Biochemist: The target is a C-5 cytosine-specific DNA methylase family protein from the Bacillus cereus group, possibly just one domain.

Target sequence: MYGINSLSKQQIESLREYMIIFENVEGLKNLKNKESLQEILYRFEKFLYQNEFILNFDYISWGKTEKVDRYIKNENVVKEANLITIKKLLTYHLRMNRFYEGYLCDVIYIGHMSCIIRRLMKIAKDTLNNN

Starting minibinder: MEELLDRLAKIFARLLREYEIAETAPPEEKIMFNEEEILEDFKAQLRSFVEEAGSESIEEFRKAIRAMDLPESIRESLLEVLEEEA

Computed backbone of the complex, before any changes:
Amino acid sequence: MYGINSLSKQQIESLREYMIIFENVEGLKNLKNKESLQEILYRFEKFLYQNEFILNFDYISWGKTEKVDRYIKNENVVKEANLITIKKLLTYHLRMNRFYEGYLCDVIYIGHMSCIIRRLMKIAKDTLNNN
Amino acid sequence: MEELLDRLAKIFARLLREYEIAETAPPEEKIMFNEEEILEDFKAQLRSFVEEAGSESIEEFRKAIRAMDLPESIRESLLEVLEEEA
């Protein structure tokens, strides 16, 4: 609900760029320099915070109740998620990366992050078309 | 109980590293490395562990929090959480 109606064309293009980067899992794994991958992740995280995709809520309790694992295992659940749920998923994954080294990379490598971004872009496009 | 407290200590050690990064982060990084946000992570994790263990274990958590090598402001906040859960 919040923020999606105000996504700029630049924000949507940035999301598309990240989706393309994260869909190329072999390209990410073949980076000769770990620093390059960490720089990509740093910029993505900064982008998410700067554009209000990261929420302040009890993500740990939410993750248990909503069973975040089912989103990870089933892309169809992600494809049906509303905007608030997508923001909660993004928040959950970024915060879990604080506890478990390599967590965000794993979420990217299995295709889950690109699925989230694709859903966010579809919500944004649908909102623009209805306006 | 020992296993649960060991898991909590490992998570807190990682959160403390994040907190230390946040303390020295330049202004442009404070949106991502936010001390208040990390403190809420400490609290949320403690609440989750207390819920898993049951309220009869609160004194064990209090003892563990007092023994951990934590900044005093974080320790005080965590002990306050335990007061609320009691």
């Amino acid at each position: 609900m919040y923020g999606i109606n105000s996504l700029s064309k630049q924000q949507i293009e940035s999301l598309r760029e990240y989706m393309i980067i994260f869909e190329n899992v072999e390209g990410l794994k073949n980076l000769k320099n770990k620093e390059s991958l960490q720089e990509i992740l740093y910029r993505f995280e900064k982008f998410l915070y700067q554009n209000e995709f990261i929420l302040n809520f009890d993500y740990i309790s939410w993750g248990k109740t909503e069973k975040v694992d089912r989103y990870i295992k089933n892309e169809n659940v992600v494809k049906e998620a509303n905007l608030i749920t997508i923001k909660k998923l993004l928040t959950y994954h970024l915060r879990m990366n604080r506890f478990y080294e390599g967590y965000l990379c794993d979420v990217i490598y299995i295709g889950h992050m690109s699925c989230i971004i694709r859903r966010l872009m579809k919500i944004a496009k649908d909102t623009l078309n209805n306006n | 109980m020992e296993e649960l407290l060991d898991r909590l200590a490992k998570i807190f050690a990682r959160l403390l590293r994040e907190y230390e990064i946040a303390e020295t982060a330049p202004p442009e990084e404070k949106i991502m490395f936010n001390e208040e946000e990390i403190l809420e992570d400490f609290k949320a994790q403690l609440r989750s562990f207390v819920e898993e263990a049951g309220s009869e274990s609160i004194e064990e958590f209090r003892k563990a929090i007092r023994a951990m090598d934590l900044p005093e402001s974080i320790r005080e906040s965590l002990l306050e959480v335990l007061e609320e859960e009691a």

How do they fit together?

Structural biologist: Every structure and binding effect here is a computational prediction, not a measurement. The binder's first helix lies against the target's Phe99 and Tyr100, and its second against Tyr42, Glu45, Lys46 and Tyr49. Its third pairs acidic side chains with the target's Arg95 and Arg98 and reaches Tyr59, Ile60 and Lys64. We compare each mutant with the incumbent, the best design so far.

Biochemist: The binder's third-helix Ser48 hydrogen-bonds to the target's Lys64. With serine 48 to methionine alone, would binding remain the same?

Structural biologist: Yes, it is predicted to stay about the same, so the incumbent stands. Methionine rests on the target's Ile60, perhaps offsetting the lost bond.

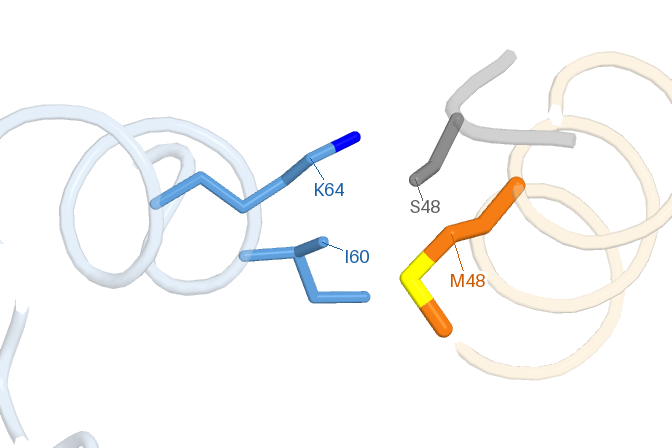
Serine 48 to methionine near Ile60 and Lys64, with the old side chain gray, the new one orange and target residues blue. Each close-up shows one of several predicted models, with close polar atoms joined by dashes; the text goes by what most predictions agree on, which may be fewer bonds.

Biochemist: The binder's first-helix Arg14 lies on the target's Phe99 and Tyr100, bonding to the former's backbone, while its loop residue Phe33 grazes the target's Tyr42. Would arginine 14 to isoleucine with phenylalanine 33 to alanine leave binding unaffected?

Structural biologist: No, predicted binding drops sharply. No reliable pose emerges, so the cause stays unclear.

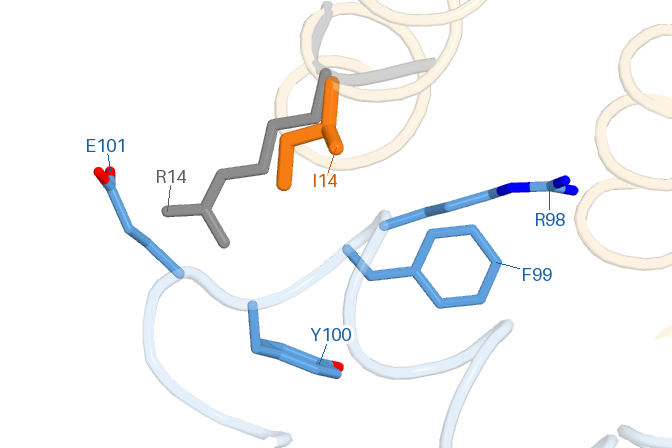
Arginine 14 to isoleucine, overlaid on the earlier pose beside target residues Arg98 to Glu101.

Biochemist: The binder's Glu18 skims the target's Arg98, and its second-helix Glu29 hydrogen-bonds to Tyr42. Is the effect of glutamate 18 to phenylalanine with glutamate 29 to aspartate positive, negative or null?

Structural biologist: Positive, by prediction, and both carry forward. The ring lies against the target's Arg98, while aspartate keeps the Tyr42 bond and adds a salt bridge to Lys46. Either could explain the gain.

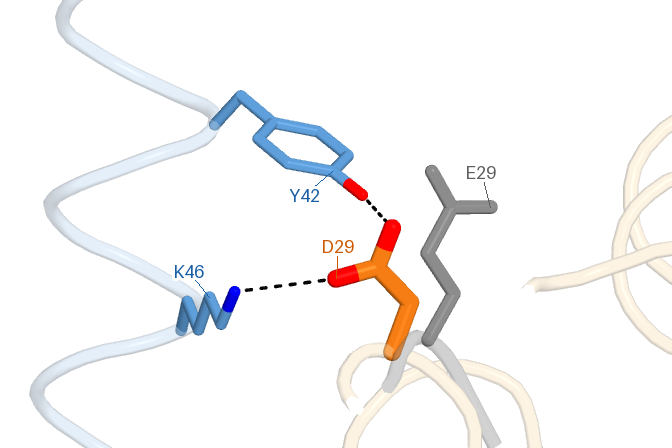
Glutamate 29 to aspartate beside the target's Tyr42 and Lys46.

Biochemist: Take that aspartate and the binder's Gln45, which touches the target's Phe99. Does aspartate 29 to phenylalanine with glutamine 45 to valine outperform the incumbent?

Structural biologist: No, it is predicted to underperform badly, with no dependable pose. Phenylalanine cannot form aspartate's polar bonds, though valine may share the blame.

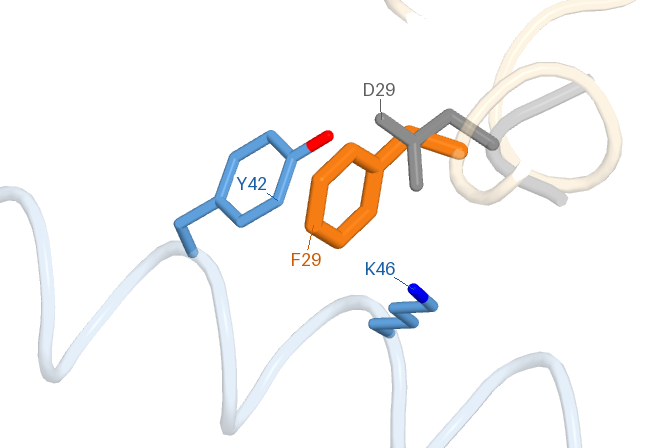
Aspartate 29 to phenylalanine, overlaid on the earlier pose near the target's Tyr42 and Lys46.

Biochemist: The binder's Glu37 bonds to the target's Tyr49, Arg95 and Arg98, and its Ile38 brushes Arg98. Does glutamate 37 to tyrosine with isoleucine 38 to threonine make a stronger binder?

Structural biologist: No, a weaker one in the model. Threonine stays marginal, and tyrosine leans on the target's Asn56 and Arg95, which probably cannot repay the lost salt bridges.

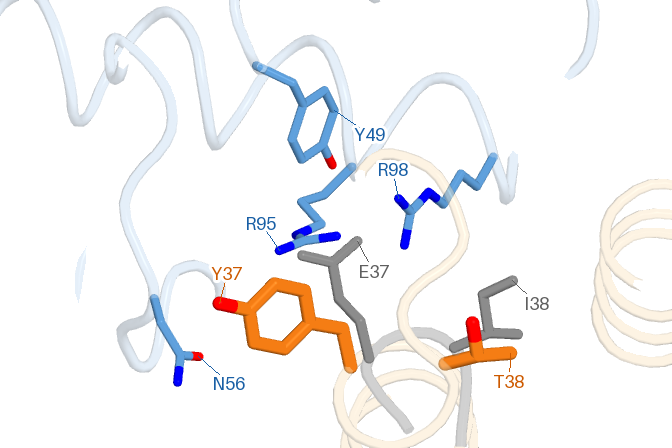
Glutamate 37 to tyrosine and isoleucine 38 to threonine near the target's Tyr49, Asn56, Arg95 and Arg98.

Biochemist: The binder's Phe18 rests on the target's Arg98, and its Ser48 still bonds to Lys64. True or false: phenylalanine 18 to tyrosine with serine 48 to alanine no longer matches the incumbent.

Structural biologist: False; it is predicted to bind about as well, and the incumbent stays. Tyrosine keeps the packing and alanine hardly reaches the target, so serine's bond seems dispensable.

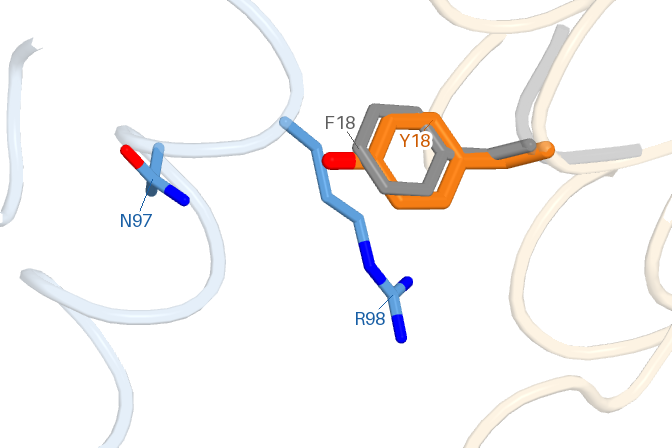
Phenylalanine 18 to tyrosine beside the target's Asn97 and Arg98.

Biochemist: Those binder residues Phe18 and Glu37 both meet the target's Arg98. With phenylalanine 18 to methionine and glutamate 37 to glutamine, would binding remain the same?

Structural biologist: No, it is expected to decrease. Methionine keeps its contact, but neutral glutamine only grazes the target's arginines, suggesting that charge matters.

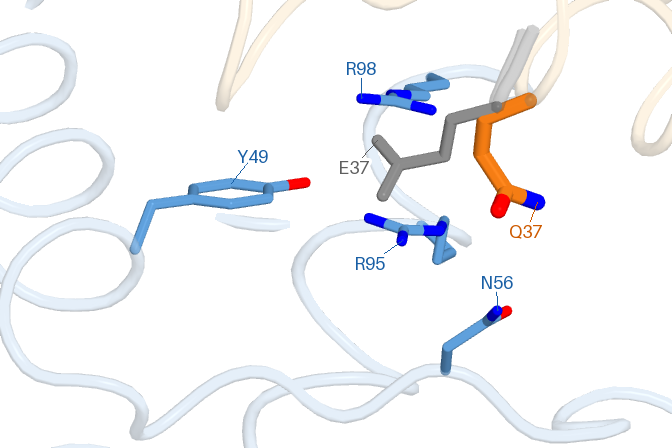
Glutamate 37 to glutamine near the target's Tyr49, Asn56, Arg95 and Arg98.

Biochemist: Suppose glutamate 37 to glutamine accompanies glutamine 45 to phenylalanine, where the old side chain touches the target's Phe99. Is binding unaffected?

Structural biologist: No, computed binding drops. The ring contacts the target's Ile60 and Phe99, and the new glutamine hydrogen-bonds to Arg98, but the salt bridges are again missing, the likeliest cause.

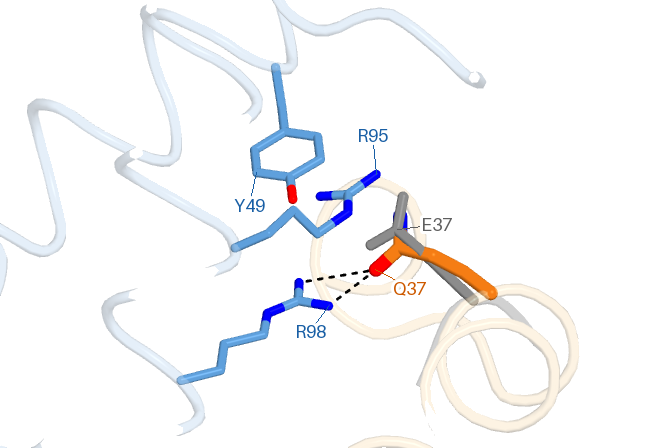
Glutamate 37 to glutamine beside the target's Tyr49, Arg95 and Arg98.

Biochemist: The binder's first-helix Leu15 sits against the target's Phe99, and its Glu51 just reaches Lys64. Which way does leucine 15 to phenylalanine with glutamate 51 to lysine move affinity?

Structural biologist: The predicted effect is negative. The ring still meets the target's Phe99, lysine finds no stable partner, and the binder's Asp41 loses its bond to the target's Tyr59. Added bulk may shift the fit.

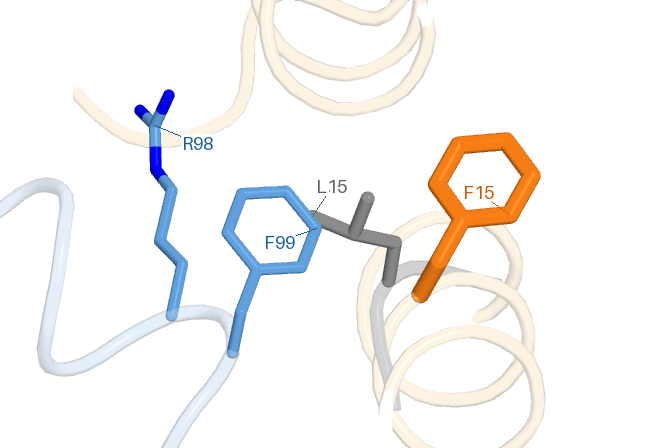
Leucine 15 to phenylalanine beside the target's Arg98 and Phe99.

Biochemist: At that same contact, does leucine 15 to isoleucine outperform the incumbent?

Structural biologist: No, they are predicted to perform alike, so leucine stays. The equally sized isoleucine also touches the target's Phe99, and small shifts elsewhere apparently cancel.

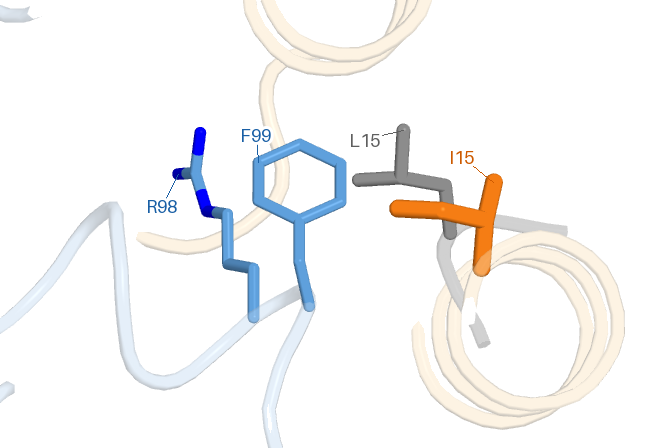
Leucine 15 to isoleucine beside the target's Arg98 and Phe99.

Biochemist: The binder's Ala44 scarcely reaches the target's Ile60, and its Ser48 bonds to Lys64. Is alanine 44 to isoleucine with serine 48 to glutamate stronger?

Structural biologist: Yes, stronger by prediction, and both join the incumbent. Isoleucine packs against the target's Ile60 while glutamate forms a salt bridge with Lys64. Either or both may contribute.

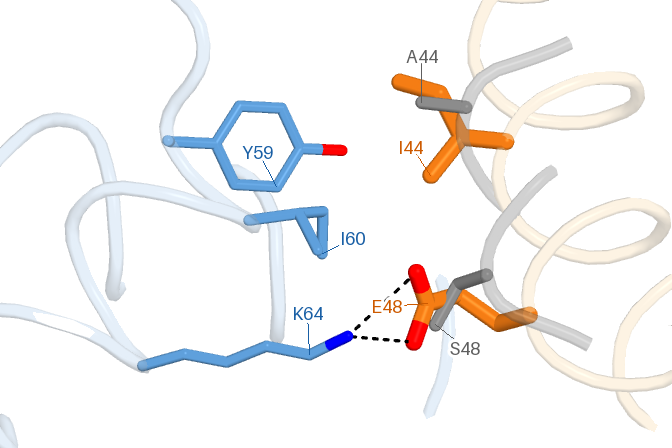
Alanine 44 to isoleucine and serine 48 to glutamate near the target's Tyr59, Ile60 and Lys64.

Biochemist: The binder's Leu15 now touches the target's Arg98 and Phe99. True or false: with leucine 15 to alanine, it no longer binds as well.

Structural biologist: False; it is predicted to bind better, and alanine is kept. It still touches the target's Phe99, as the binder's Phe12 now does too. A smaller side chain probably lets the helix settle closer.

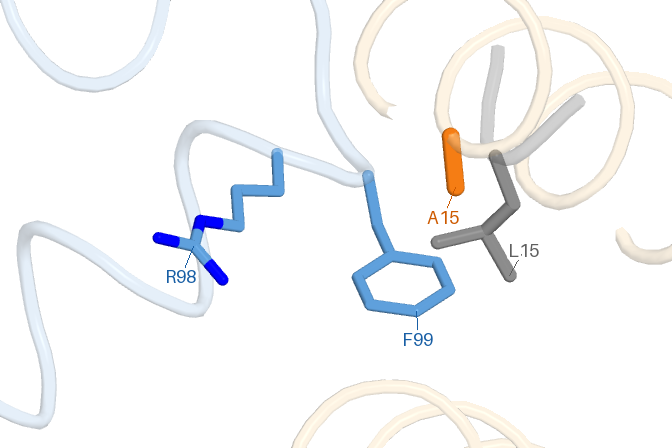
Leucine 15 to alanine beside the target's Arg98 and Phe99.

Biochemist: On the binder's second helix, Ile31 touches the target's Tyr49, and Met32 nestles among Tyr42, Glu45, Lys46 and Tyr49, its backbone bonding to Arg98. Would isoleucine 31 to valine with methionine 32 to phenylalanine keep binding the same?

Structural biologist: No, modelled binding decreases. Valine loses steady contact, and the ring shifts toward the target's Gln50, abandoning Tyr42, Glu45 and the backbone bond. It may be too bulky.

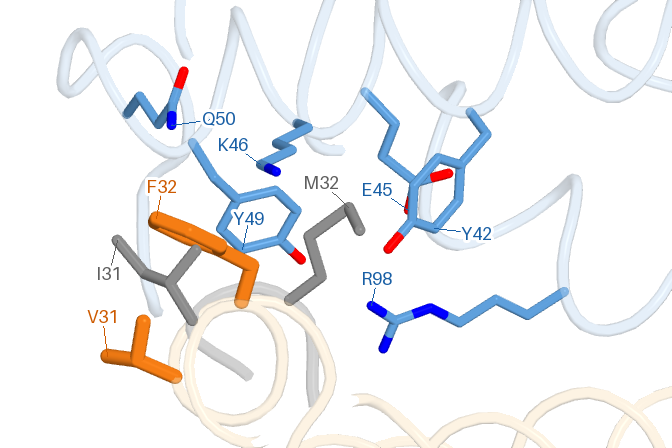
Isoleucine 31 to valine and methionine 32 to phenylalanine near the target's Tyr42, Glu45, Lys46, Tyr49, Gln50 and Arg98.

Biochemist: The binder's Arg14 now spans the target's Asn97 to Glu101, forming a salt bridge with the latter, as its Glu51 does with Lys64. Would arginine 14 to phenylalanine with glutamate 51 to lysine leave binding unaffected?

Structural biologist: Yes, essentially unaffected in the prediction, so the incumbent remains. Both bridges go, but the ring covers the target's Arg98 through Glu101, and that packing may suffice.

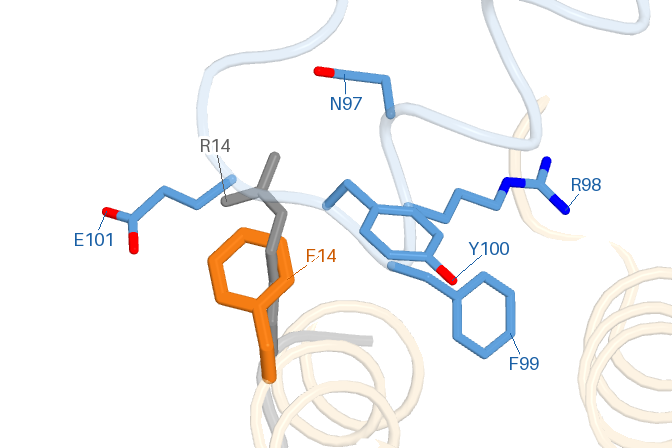
Arginine 14 to phenylalanine along target residues Asn97 to Glu101.

Biochemist: Near that arginine, the binder's Ile11 contacts the target's Phe99 and Tyr100. What is the effect of isoleucine 11 to valine with arginine 14 to glutamate?

Structural biologist: Strongly negative, as computed. Valine keeps both contacts, but glutamate covers less of the target and sits close to its Glu101, so repulsion is a likely cause.

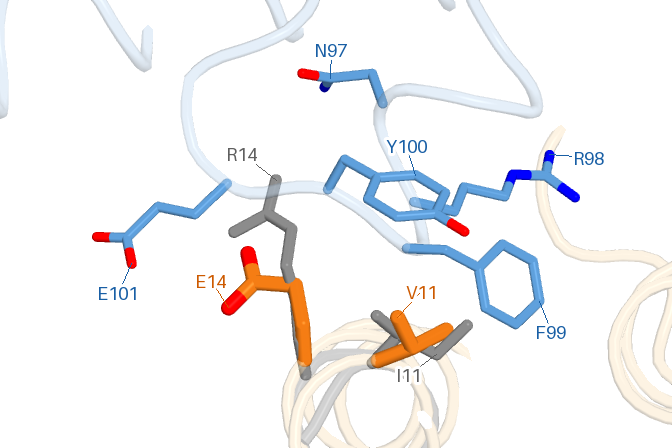
Isoleucine 11 to valine and arginine 14 to glutamate along target residues Asn97 to Glu101.

Biochemist: The binder's Met32 still fills its niche, and its Gln45 touches the target's Phe99 and bonds to Tyr100. Does methionine 32 to valine with glutamine 45 to methionine outperform the incumbent?

Structural biologist: Yes, it is predicted to, and becomes the incumbent. Valine retains the old contacts, while the new methionine meets the target's Met96 and Phe99. A hydrophobic chain plausibly suits that patch, though neither replacement is isolated.

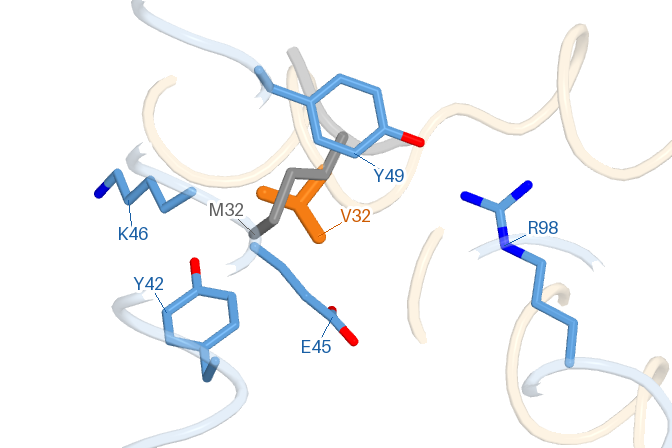
Methionine 32 to valine near the target's Tyr42, Glu45, Lys46, Tyr49 and Arg98.

Biochemist: The binder's Ile11 still contacts the target's Phe99 and Tyr100, and its Glu37 both arginines. Is isoleucine 11 to glutamate with glutamate 37 to lysine stronger?

Structural biologist: No, it is predicted to be far weaker, without a credible pose. Lysine would face positive charges and glutamate a hydrophobic patch, both probably unfavorable.

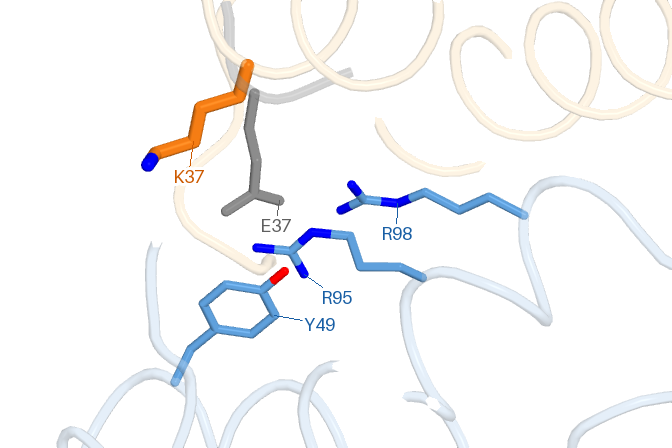
Glutamate 37 to lysine, overlaid on the earlier pose near the target's Tyr49, Arg95 and Arg98.

Biochemist: Take Ile11 again, with the binder's third-helix Phe42, which grazes the target's Phe99. True or false: isoleucine 11 to methionine with phenylalanine 42 to proline binds less well.

Structural biologist: True, much less well by prediction. Both keep their contacts, but the binder's Ile38 and Ile44 lose some packing. Proline probably distorts their helix.

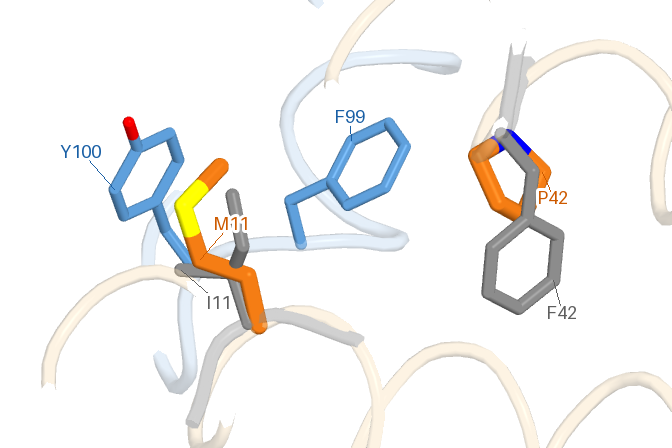
Isoleucine 11 to methionine and phenylalanine 42 to proline near the target's Phe99 and Tyr100.

Biochemist: The binder's Ala15 touches the target's Phe99 and bonds backbone-to-backbone with Arg98, while its Val32 occupies the niche. With alanine 15 to leucine and valine 32 to isoleucine, would binding remain the same?

Structural biologist: No, it is expected to decrease. Leucine touches the target's Arg98 but loses that bond, and isoleucine loses Tyr42 and Tyr49. Extra bulk may push the surfaces apart.

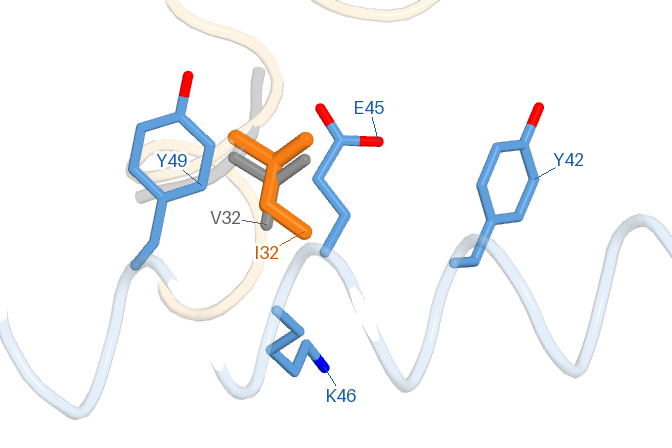
Valine 32 to isoleucine near the target's Tyr42, Glu45, Lys46 and Tyr49.

Biochemist: Which design comes out best?

Structural biologist: The one combining Ala15, Phe18, Asp29, Val32, Ile44, Met45 and Glu48. It has a confidently modelled interface and is predicted to bind far better than the start.

Final sequence: MEELLDRLAKIFARALRFYEIAETAPPEDKIVFNEEEILEDFKIMLREFVEEAGSESIEEFRKAIRAMDLPESIRESLLEVLEEEA

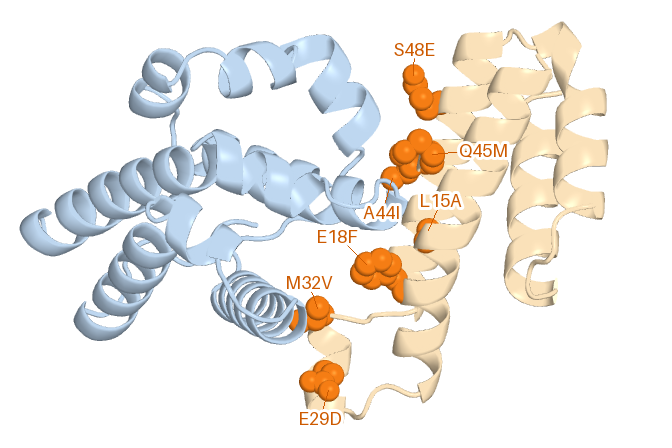
The final complex, with the target pale blue, the binder pale orange and side chains that differ from the start as orange spheres.

Biochemist: So what does this target want?

Structural biologist: The predictions favor acidic binder residues facing the target's positive charges: Glu37 and Asp41 at Arg95 and Arg98, Asp29 at Lys46, and Glu48 at Lys64. They favor hydrophobic binder residues at 11 and 45 against the target's Phe99, and at 44 against Ile60. On the binder, position 14 accepts arginine or phenylalanine, 18 suits an aromatic ring, 15 prefers small alanine, and 32 fares best with compact valine. Avoid removing the negative charge at 37, acids at 11 or 14, bulk at 15 or 32, and proline in the third helix, remembering that most of these inferences rest on paired replacements.